The target is an SMI1 / KNR4 family (SUKH-1) protein from Winogradskyella jejuensis.

Target sequence: MTDEGISEKEIMQLEEFFNKGNEFPQVLRELLFLSGKFCNFLDYGIYDSQMEMQIEERKELLTLRGFSISRPHYFVCLASQGLPLFLYLDEGNNPDLYQISNHLTKESHSRNLGDSLKTLINHRIEKCKSGYNPF

Starting antibody Fv, with heavy (H:) and light (L:) chains numbered sequentially and prefixes reserved for its residues: VH: DVQLQESGPSLVKPSQTLSLTCSVTGDSVSNGAWSWIRKFPGNRLEYMGYVRNTGITVYNPSLKSRISITRDTSKNQYYLDLNSVTTEDTATYYCANLGLDYWGQGTLVTVSA VL: DIVLTQSPATLSVTPGNSVSLSCRASQSVSLLLHWYQQKSHESPRLLIKYAFELQSGIPSRFSGSGSGTDFTLSINSVETEDFGMYFCQQPKSGSSTFGGGTKLEIK

Co-folded model of the target and the binder:
């Protein structure tokens, strides 16, 4: 199945809801424009849209784990076993990736994975070229 | 702490331009996006439009030919101009951030001959 | 345009009783529905975002539920400071619309 992006208007709408109307990091904007509706190497779950994924993941975090992330952030995809990967929207054009921890504390809800968004994308693309299923 | 304050005339004659200023403190108009909303007699609210930090504007289609929202970052203000007003434009006008979690106090503008 | 129909238009309640206010959308808005309170001579105050998310500083007696086309704002044990107007909003900028409001008044 071919990757499918979302429109600039839809990206602007996400920026309005989750980044106070400020533009998203460049790598995130490019990812959404090229692959935001369907992506062969990122798991967007069963959600009908990026907007739905953002709201439902926030709702799940609050209702099931009792926690909200206060800094501007964006859930990029679901990882194995449904733990989301996210980024902060105030870390420049190629932000680092974070993962929600299995064991939340008030001071430690997530960890930095040590890789940027661009690094994840390139790694997943290379795995797909070799015939590996990244899911 | 973000605060917004509307200012401008309380009375405008039909066919003139209604011009309002929103003064912002506690945040920069260069950050995010900034809205105008109005409330008509009878408690009907209407979202009018906004301006983004990039200068991009989005307007309610019903107002698109008459509305202009601009900003002045040096004064930390943004503005509403509504052209060719009629008595139907009599309302309380509010400025607010895009998320509508910070509102000004509102200013009543009456359009009357 | 998405039309939001709020009911009832006026709701009279004795303090201490609980109430539910309805907002119905003409087409699905998923969870994209916000609730506001406006008391006499005040600006609107955001109560709930995304149908469910209670805003900071809003008393826990307020809650929201629903998705799609049917939404409810609930107030458990109404207090005298709760009287006023309540509005729902579908917040897509440029096409954002508000409901006609529900007036909550003392019985």
């Amino acid at each position: 199945m071919t990757d499918e992006g979302i429109s600039e208007k839809e990206i602007m709408q996400l920026e309005e809801f989750f980044n106070k109307g400020n533009e998203f990091p460049q790598v995130l904007r490019e990812l959404l424009f090229l692959s935001g509706k369907f992506c062969n190497f990122l798991d967007y779950g069963i959600y009908d849209s990026q907007m739905e994924m953002q709201i439902e993941e926030r709702k799940e975090l609050l209702t099931l784990r009792g926690f909200s992330i206060s800094r501007p952030h964006y859930f990029v995809c679901l990882a194995s076993q449904g733990l989301p990967l996210f980024l902060y929207l105030d870390e420049g054009n190629n932000p680092d990736l974070y993962q929600i921890s299995n064991h939340l504390t008030k001071e430690s809800h997530s960890r930095n994975l040590g890789d940027s968004l661009k690094t994840l994308i390139n790694h997943r693309i290379e795995k797909c070229k070799s015939g590996y299923n990244p899911f | 702490d973000v605060q917004l304050q509307e200012s401008g005339p309380s009375l405008v004659k039909p066919s003139q331009t209604l011009s309002l200023t929103c003064s912002v403190t506690g945040d920069s108009v260069s950050n995010g996006a900034w809205s105008w909303i109005r409330k008509f007699p009878g408690n009907r609210l209407e979202y009018m439009g906004y301006v983004r930090n990039t200068g991009i504007t989005v307007y309610n289609p019903s107002l698109k030919s008459r509305i202009s929202i601009t900003r002045d970052t040096s004064k930390n203000q943004y503005y509403l101009d509504l052209n060719s007003v009629t008595t139907e434009d009599t309302a309380t006008y509010y400025c607010a951030n895009l998320g509508l979690d910070y509102w000004g106090q509102g200013t009543l503008v009456t359009v009357s001959a | 345009d998405i039309v939001l129909t709020q009911s009832p238009a006026t709701l009279s309640v004795t303090p201490g009783n609980s109430v539910s206010l309805s907002c119905r959308a003409s087409q699905s808005v998923s969870l994209l529905l916000h609730w506001y309170q406006q008391k006499s001579h005040e600006s609107p105050r955001l109560l709930i975002k995304y149908a469910f998310e209670l805003q900071s500083g809003i008393p826990s007696r307020f809650s929201g539920s629903g998705s799609g086309t049917d939404f409810t704002l609930s107030i458990n044990s109404v207090e005298t400071e709760d009287f006023g107007m309540y509005f729902c909003q579908q917040p897509k900028s440029g096409s954002s619309t508000f409901g006609g409001g529900t007036k909550l008044e003392i019985k």

All structures and binding effects here are computed, not measured.

## Tyrosine at H:33

H:Ala33, in CDR-H1, makes a backbone-to-backbone hydrogen bond with the target's Lys20. Which way does binding move with H:A33Y?

Sharply downward, the prediction says. This candidate has no reliable pose, perhaps because a ring cannot fit where the backbones meet.

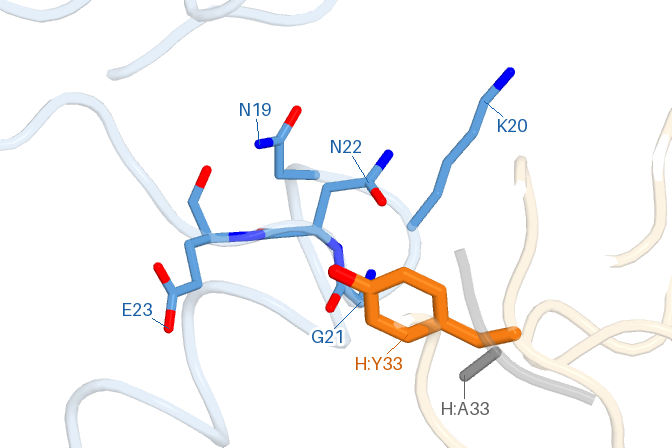
H:A33Y overlaid on the earlier pose near Lys20 and Asn22, with the old side chain gray, the new one orange and target residues blue. The close-ups each come from a single predicted structure, whose polar contacts are dashed; some don't hold up in repeat predictions, and the text doesn't count them.

## Methionine at H:52

H:Arg52, in CDR-H2, forms a salt bridge with Glu15, rests against Met12 and hydrogen-bonds to Gly21's backbone. Should we expect H:R52M to improve the binder?

No, expect a steep decline, with an uncertain pose. Methionine is long but can supply neither the charge nor the hydrogen bond.

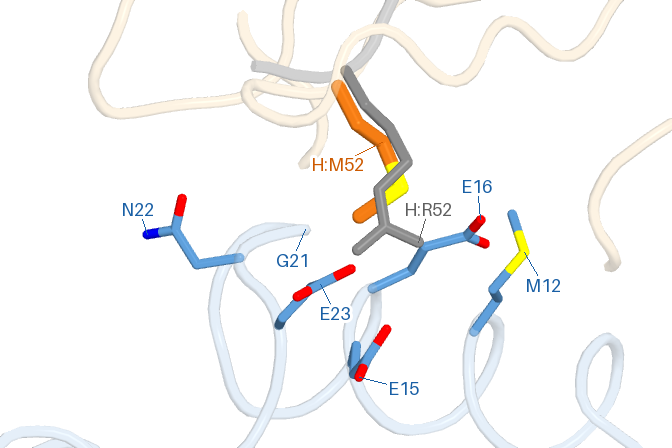
H:R52M overlaid on the earlier pose beside Met12, Glu15 and Gly21.

## Leucine at H:52

Does H:R52L, replacing that same partner of Met12, Glu15 and Gly21, improve, impair or maintain binding?

It likely impairs it severely, again leaving no trustworthy pose. Hydrophobic bulk seems a poor substitute for arginine's polar tip.

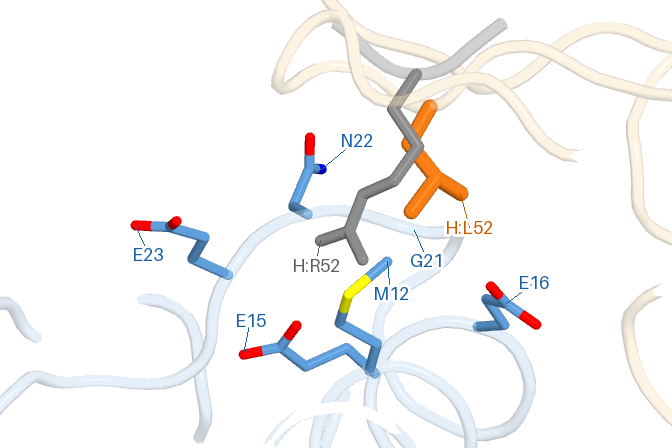
H:R52L overlaid on the earlier pose beside Met12, Glu15 and Gly21.

## Mutations at H:31 and H:50

H:Asn31 hydrogen-bonds to Asn22, while H:Tyr50 lies against Glu16 and hydrogen-bonds to it. Any benefit from H:N31T with H:Y50R?

None: the pair is a large predicted liability, and its placement is unclear. Arginine might complement glutamate on paper, but it gives up the ring. Neither mutation can be blamed alone.

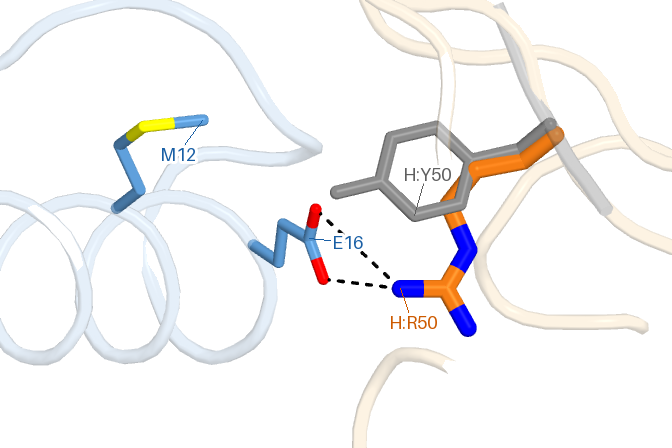
H:Y50R with Met12 and Glu16.

## Isoleucine at H:33

If H:A33I replaced the alanine whose backbone pairs with Lys20, would the complex be more or less stable?

Much less stable in the prediction, with no dependable pose. As with tyrosine, crowding is the likely reason.

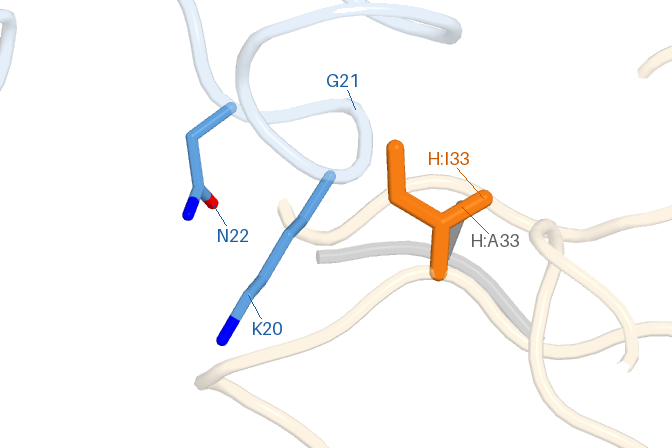
H:A33I overlaid on the earlier pose near Lys20, Gly21 and Asn22.

## Glutamine at L:52

L:Phe52, in CDR-L2, leans on Lys59. Could L:F52Q weaken the interaction?

Yes, it likely weakens it greatly, and the pose becomes doubtful. Lysine has a long hydrocarbon stem, which a flat ring probably covers better than a flexible amide does.

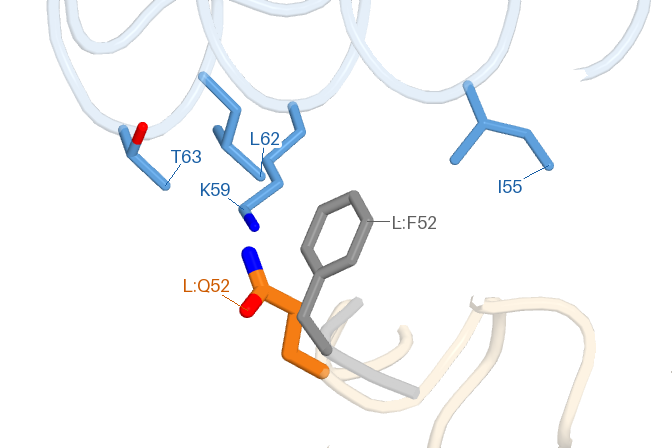
L:F52Q near Ile55, Lys59 and Leu62.

## Phenylalanine at L:50

L:Tyr50, also in CDR-L2, sits against Phe17 and Ile55. Where does L:Y50F take binding?

Upward, by prediction, and this candidate becomes the baseline. The ring keeps its partners and adds Phe18, while L:Phe52 now reaches Arg58. Dropping the hydroxyl probably lets it settle into this hydrophobic patch.

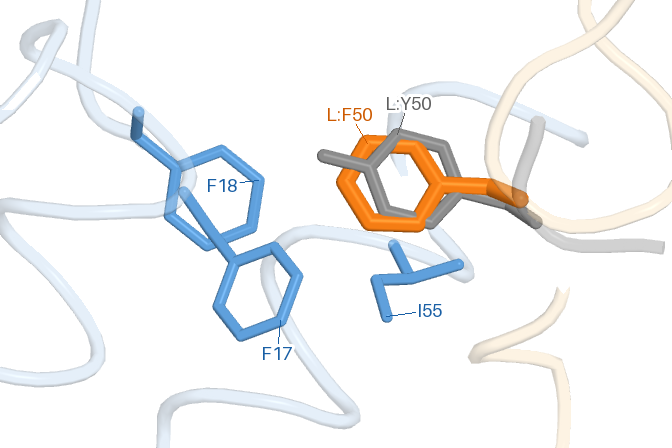
L:Y50F with Phe17, Phe18 and Ile55.

## Glycines in CDR-L3

L:Pro91 touches Phe17, and L:Ser93 hydrogen-bonds to Glu16. If we introduce L:P91G and L:S93G, should the binder improve?

No, expect a large decline. Both glycines only graze those partners. Besides removing side chains, the pair may loosen a loop that proline stiffens.

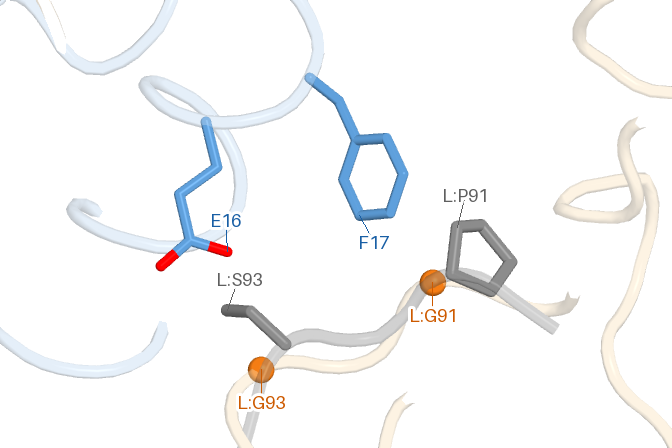
L:P91G and L:S93G beside Glu16 and Phe17.

## Serine at L:50

L:Phe50 contacts Phe17, Phe18 and Ile55. Does L:F50S help, hurt or preserve binding?

It likely hurts badly. Serine makes no lasting target contact, and L:Phe52 loses Arg58. A small polar group presumably leaves the patch uncovered.

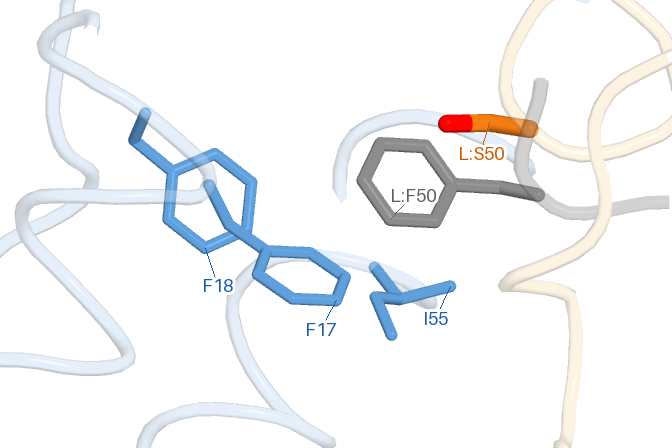
L:F50S with Phe17, Phe18 and Ile55.

## Serine at H:31

H:Asn31, in CDR-H1, hydrogen-bonds to the target loop at Asn22. Is there anything to gain from H:N31S?

No predicted benefit, no harm, and the baseline stays. Serine scarcely reaches Asn22, suggesting that asparagine's bond is dispensable.

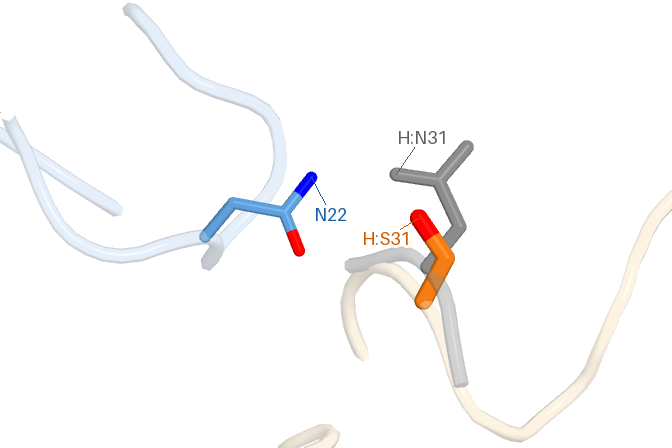
H:N31S beside Asn22.

## Alanine at L:32

L:Leu32, in CDR-L1, nestles against Phe17 and Ile55. Would L:L32A make the complex more or less stable?

Less stable, as modelled. Alanine keeps Phe17 but misses Ile55, and L:Phe52 loses Arg58. A methyl group seems too short to span the gap.

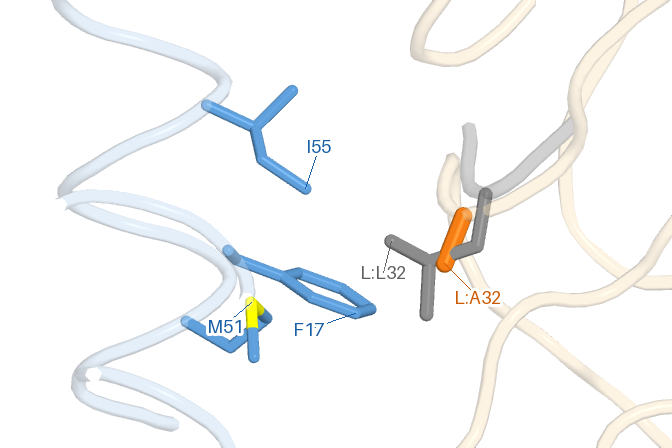
L:L32A with Phe17, Met51 and Ile55.

## Glycine at L:93

Could L:S93G alone, removing the serine that hydrogen-bonds to Glu16, weaken the interaction?

Unlikely; predicted binding stays similar, as glycine just brushes Glu16. The baseline is unchanged. The double glycine's decline therefore probably comes from losing L:Pro91, alone or in combination with the serine.

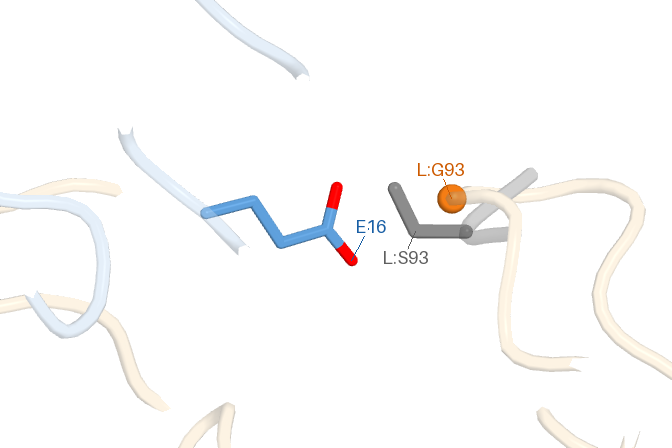
L:S93G beside Glu16.

## Isoleucine at H:98

H:Leu98, in CDR-H3, rests on Glu16. Which direction does binding move with H:L98I?

Upward in the prediction, giving a new baseline. Isoleucine holds Glu16 and adds Lys20. Branching nearer the backbone may fit the nonpolar stems of these charged residues better.

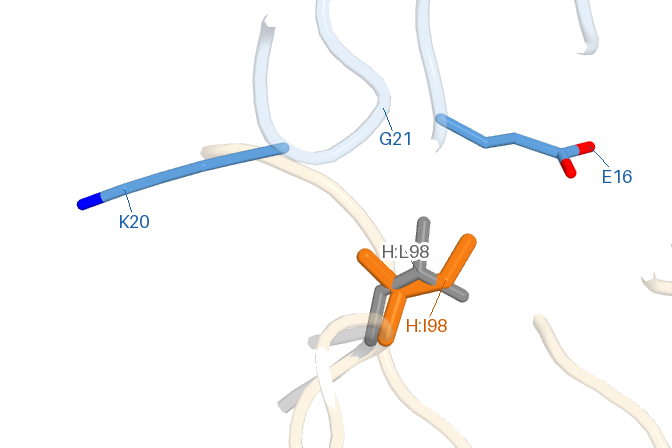
H:L98I with Glu16, Lys20 and Gly21.

## Mutations at H:32 and L:32

H:Gly32 makes a backbone hydrogen bond to Asn22, and L:Leu32 touches Phe17, Met51 and Ile55 in this baseline. Should we expect improvement from H:G32Q with L:L32I?

Yes, improvement is expected, and both carry forward. Isoleucine keeps leucine's partners, while glutamine trades the Asn22 bond for packing against Lys20. H:Asn31 now bonds to Asn22 through backbone, and H:Arg52 gains a hydrogen bond to Met12's backbone and packing with Gly21. A snugger fit around the target loop may explain the gain, though neither mutation is tested alone.

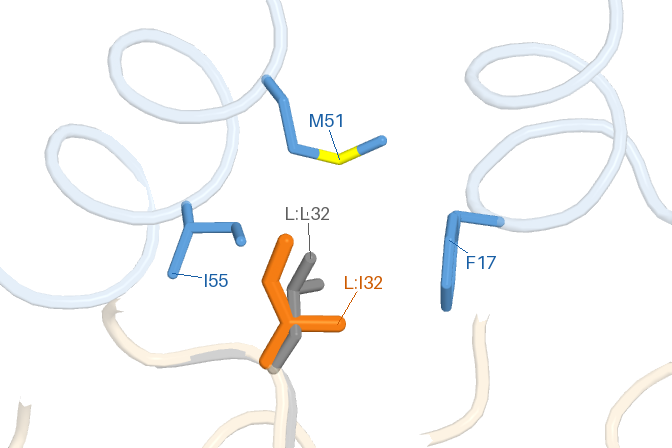
L:L32I with Phe17, Met51 and Ile55.

## Tyrosine at L:50

L:Phe50 still meets Phe17, Phe18 and Ile55. Does L:F50Y improve, impair or maintain binding in this setting?

It likely impairs it. The Phe18 contact disappears, as does L:Phe52's contact with Arg58. This mirrors the earlier swap and suggests the hydroxyl is unwelcome.

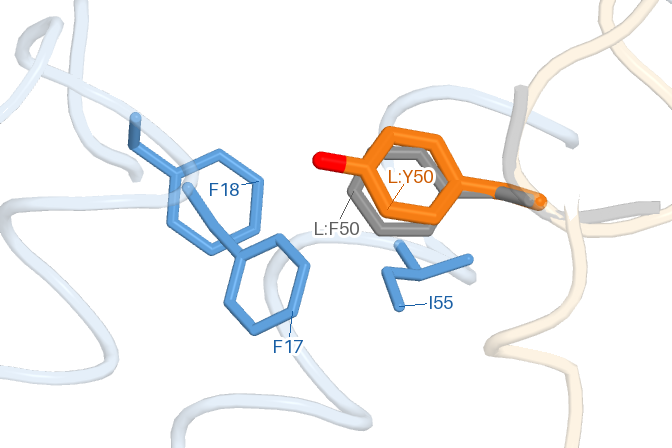
L:F50Y with Phe17, Phe18 and Ile55.

## Mutations at H:31 and L:50

H:Asn31 has its backbone bond to Asn22, and L:Phe50 covers Phe17, Phe18 and Ile55. Any benefit from H:N31T with L:F50L?

None; together they are a predicted liability. Threonine keeps the bond, but leucine reaches only Ile55. L:Ile32 also loses Met51, and L:Phe52 loses Arg58. The missing ring is the likelier cause, although this candidate cannot separate the two.

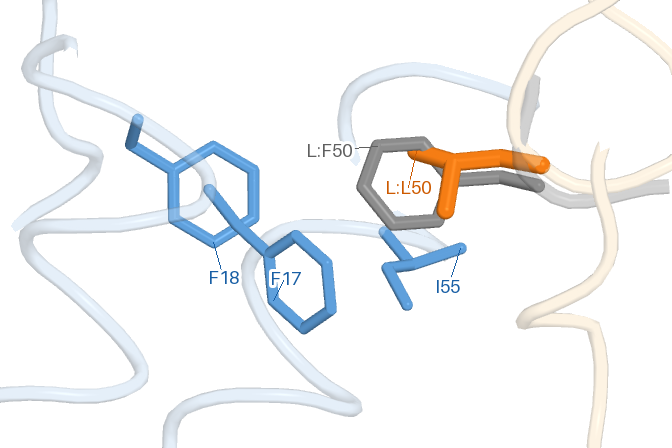
L:F50L with Phe17, Phe18 and Ile55.

## Phenylalanine at H:52

H:Arg52 pairs with Glu15 and both touches and hydrogen-bonds to Met12 and Gly21, though it sits near the like-charged Arg29. With H:R52F, would the complex be more or less stable?

Far less stable, the prediction says. The binder adopts a different pose, with phenylalanine against Leu64 and Gln81. Arginine's polar bonds probably help fix the original orientation.

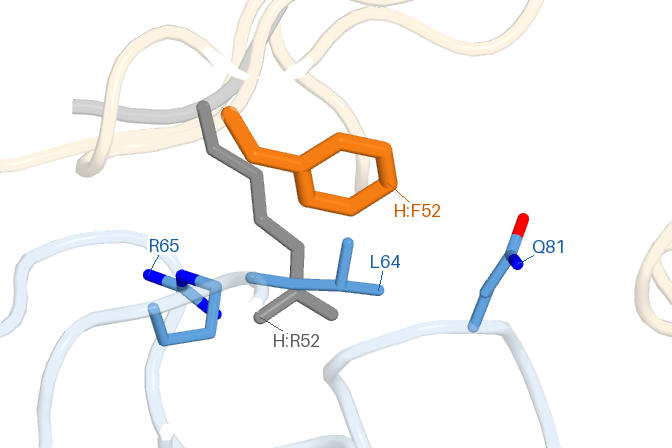
H:R52F with the old binder overlaid on the new pose, near Leu64, Arg65 and Gln81.

## What this target wants

The best design combines H:G32Q, H:L98I, L:L32I and L:Y50F. It is predicted to bind far better than the start, with a confidently modelled interface.

Final sequence: VH: DVQLQESGPSLVKPSQTLSLTCSVTGDSVSNQAWSWIRKFPGNRLEYMGYVRNTGITVYNPSLKSRISITRDTSKNQYYLDLNSVTTEDTATYYCANIGLDYWGQGTLVTVSA VL: DIVLTQSPATLSVTPGNSVSLSCRASQSVSLILHWYQQKSHESPRLLIKFAFELQSGIPSRFSGSGSGTDFTLSINSVETEDFGMYFCQQPKSGSSTFGGGTKLEIK

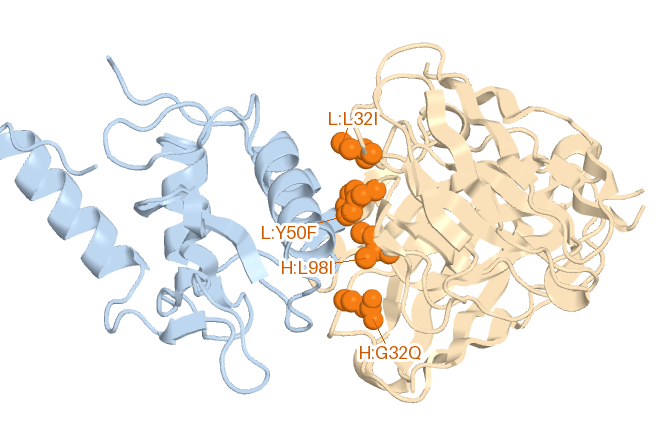
The final complex, with the target pale blue, the binder pale orange and the mutated side chains as orange spheres.

On the light chain, the predictions favor hydrophobic cover for the target's helical patch of Phe17, Phe18, Met51 and Ile55. That means phenylalanine at L:50, where even an added hydroxyl is costly, and isoleucine or leucine at L:32 rather than alanine. They also favor keeping L:Phe52 against Arg58, Lys59 and Leu62, and probably L:Pro91 against Phe17.

On the heavy chain, they favor arginine at H:52 to pair with Glu15 and nearby backbone, and a small residue at H:33 where the backbone meets Lys20. Isoleucine suits H:98, between Glu16 and Lys20. H:Gln32 is supported only alongside L:Ile32, and H:Tyr50 is worth keeping at Glu16, though it is never changed alone.

H:31 tolerates serine and L:93 tolerates glycine, so not every hydrogen bond appears essential. The predictions argue most strongly against bulk at H:33, hydrophobic replacements for H:Arg52, polar non-aromatic residues at L:50 or L:52, and glycines at both L:91 and L:93.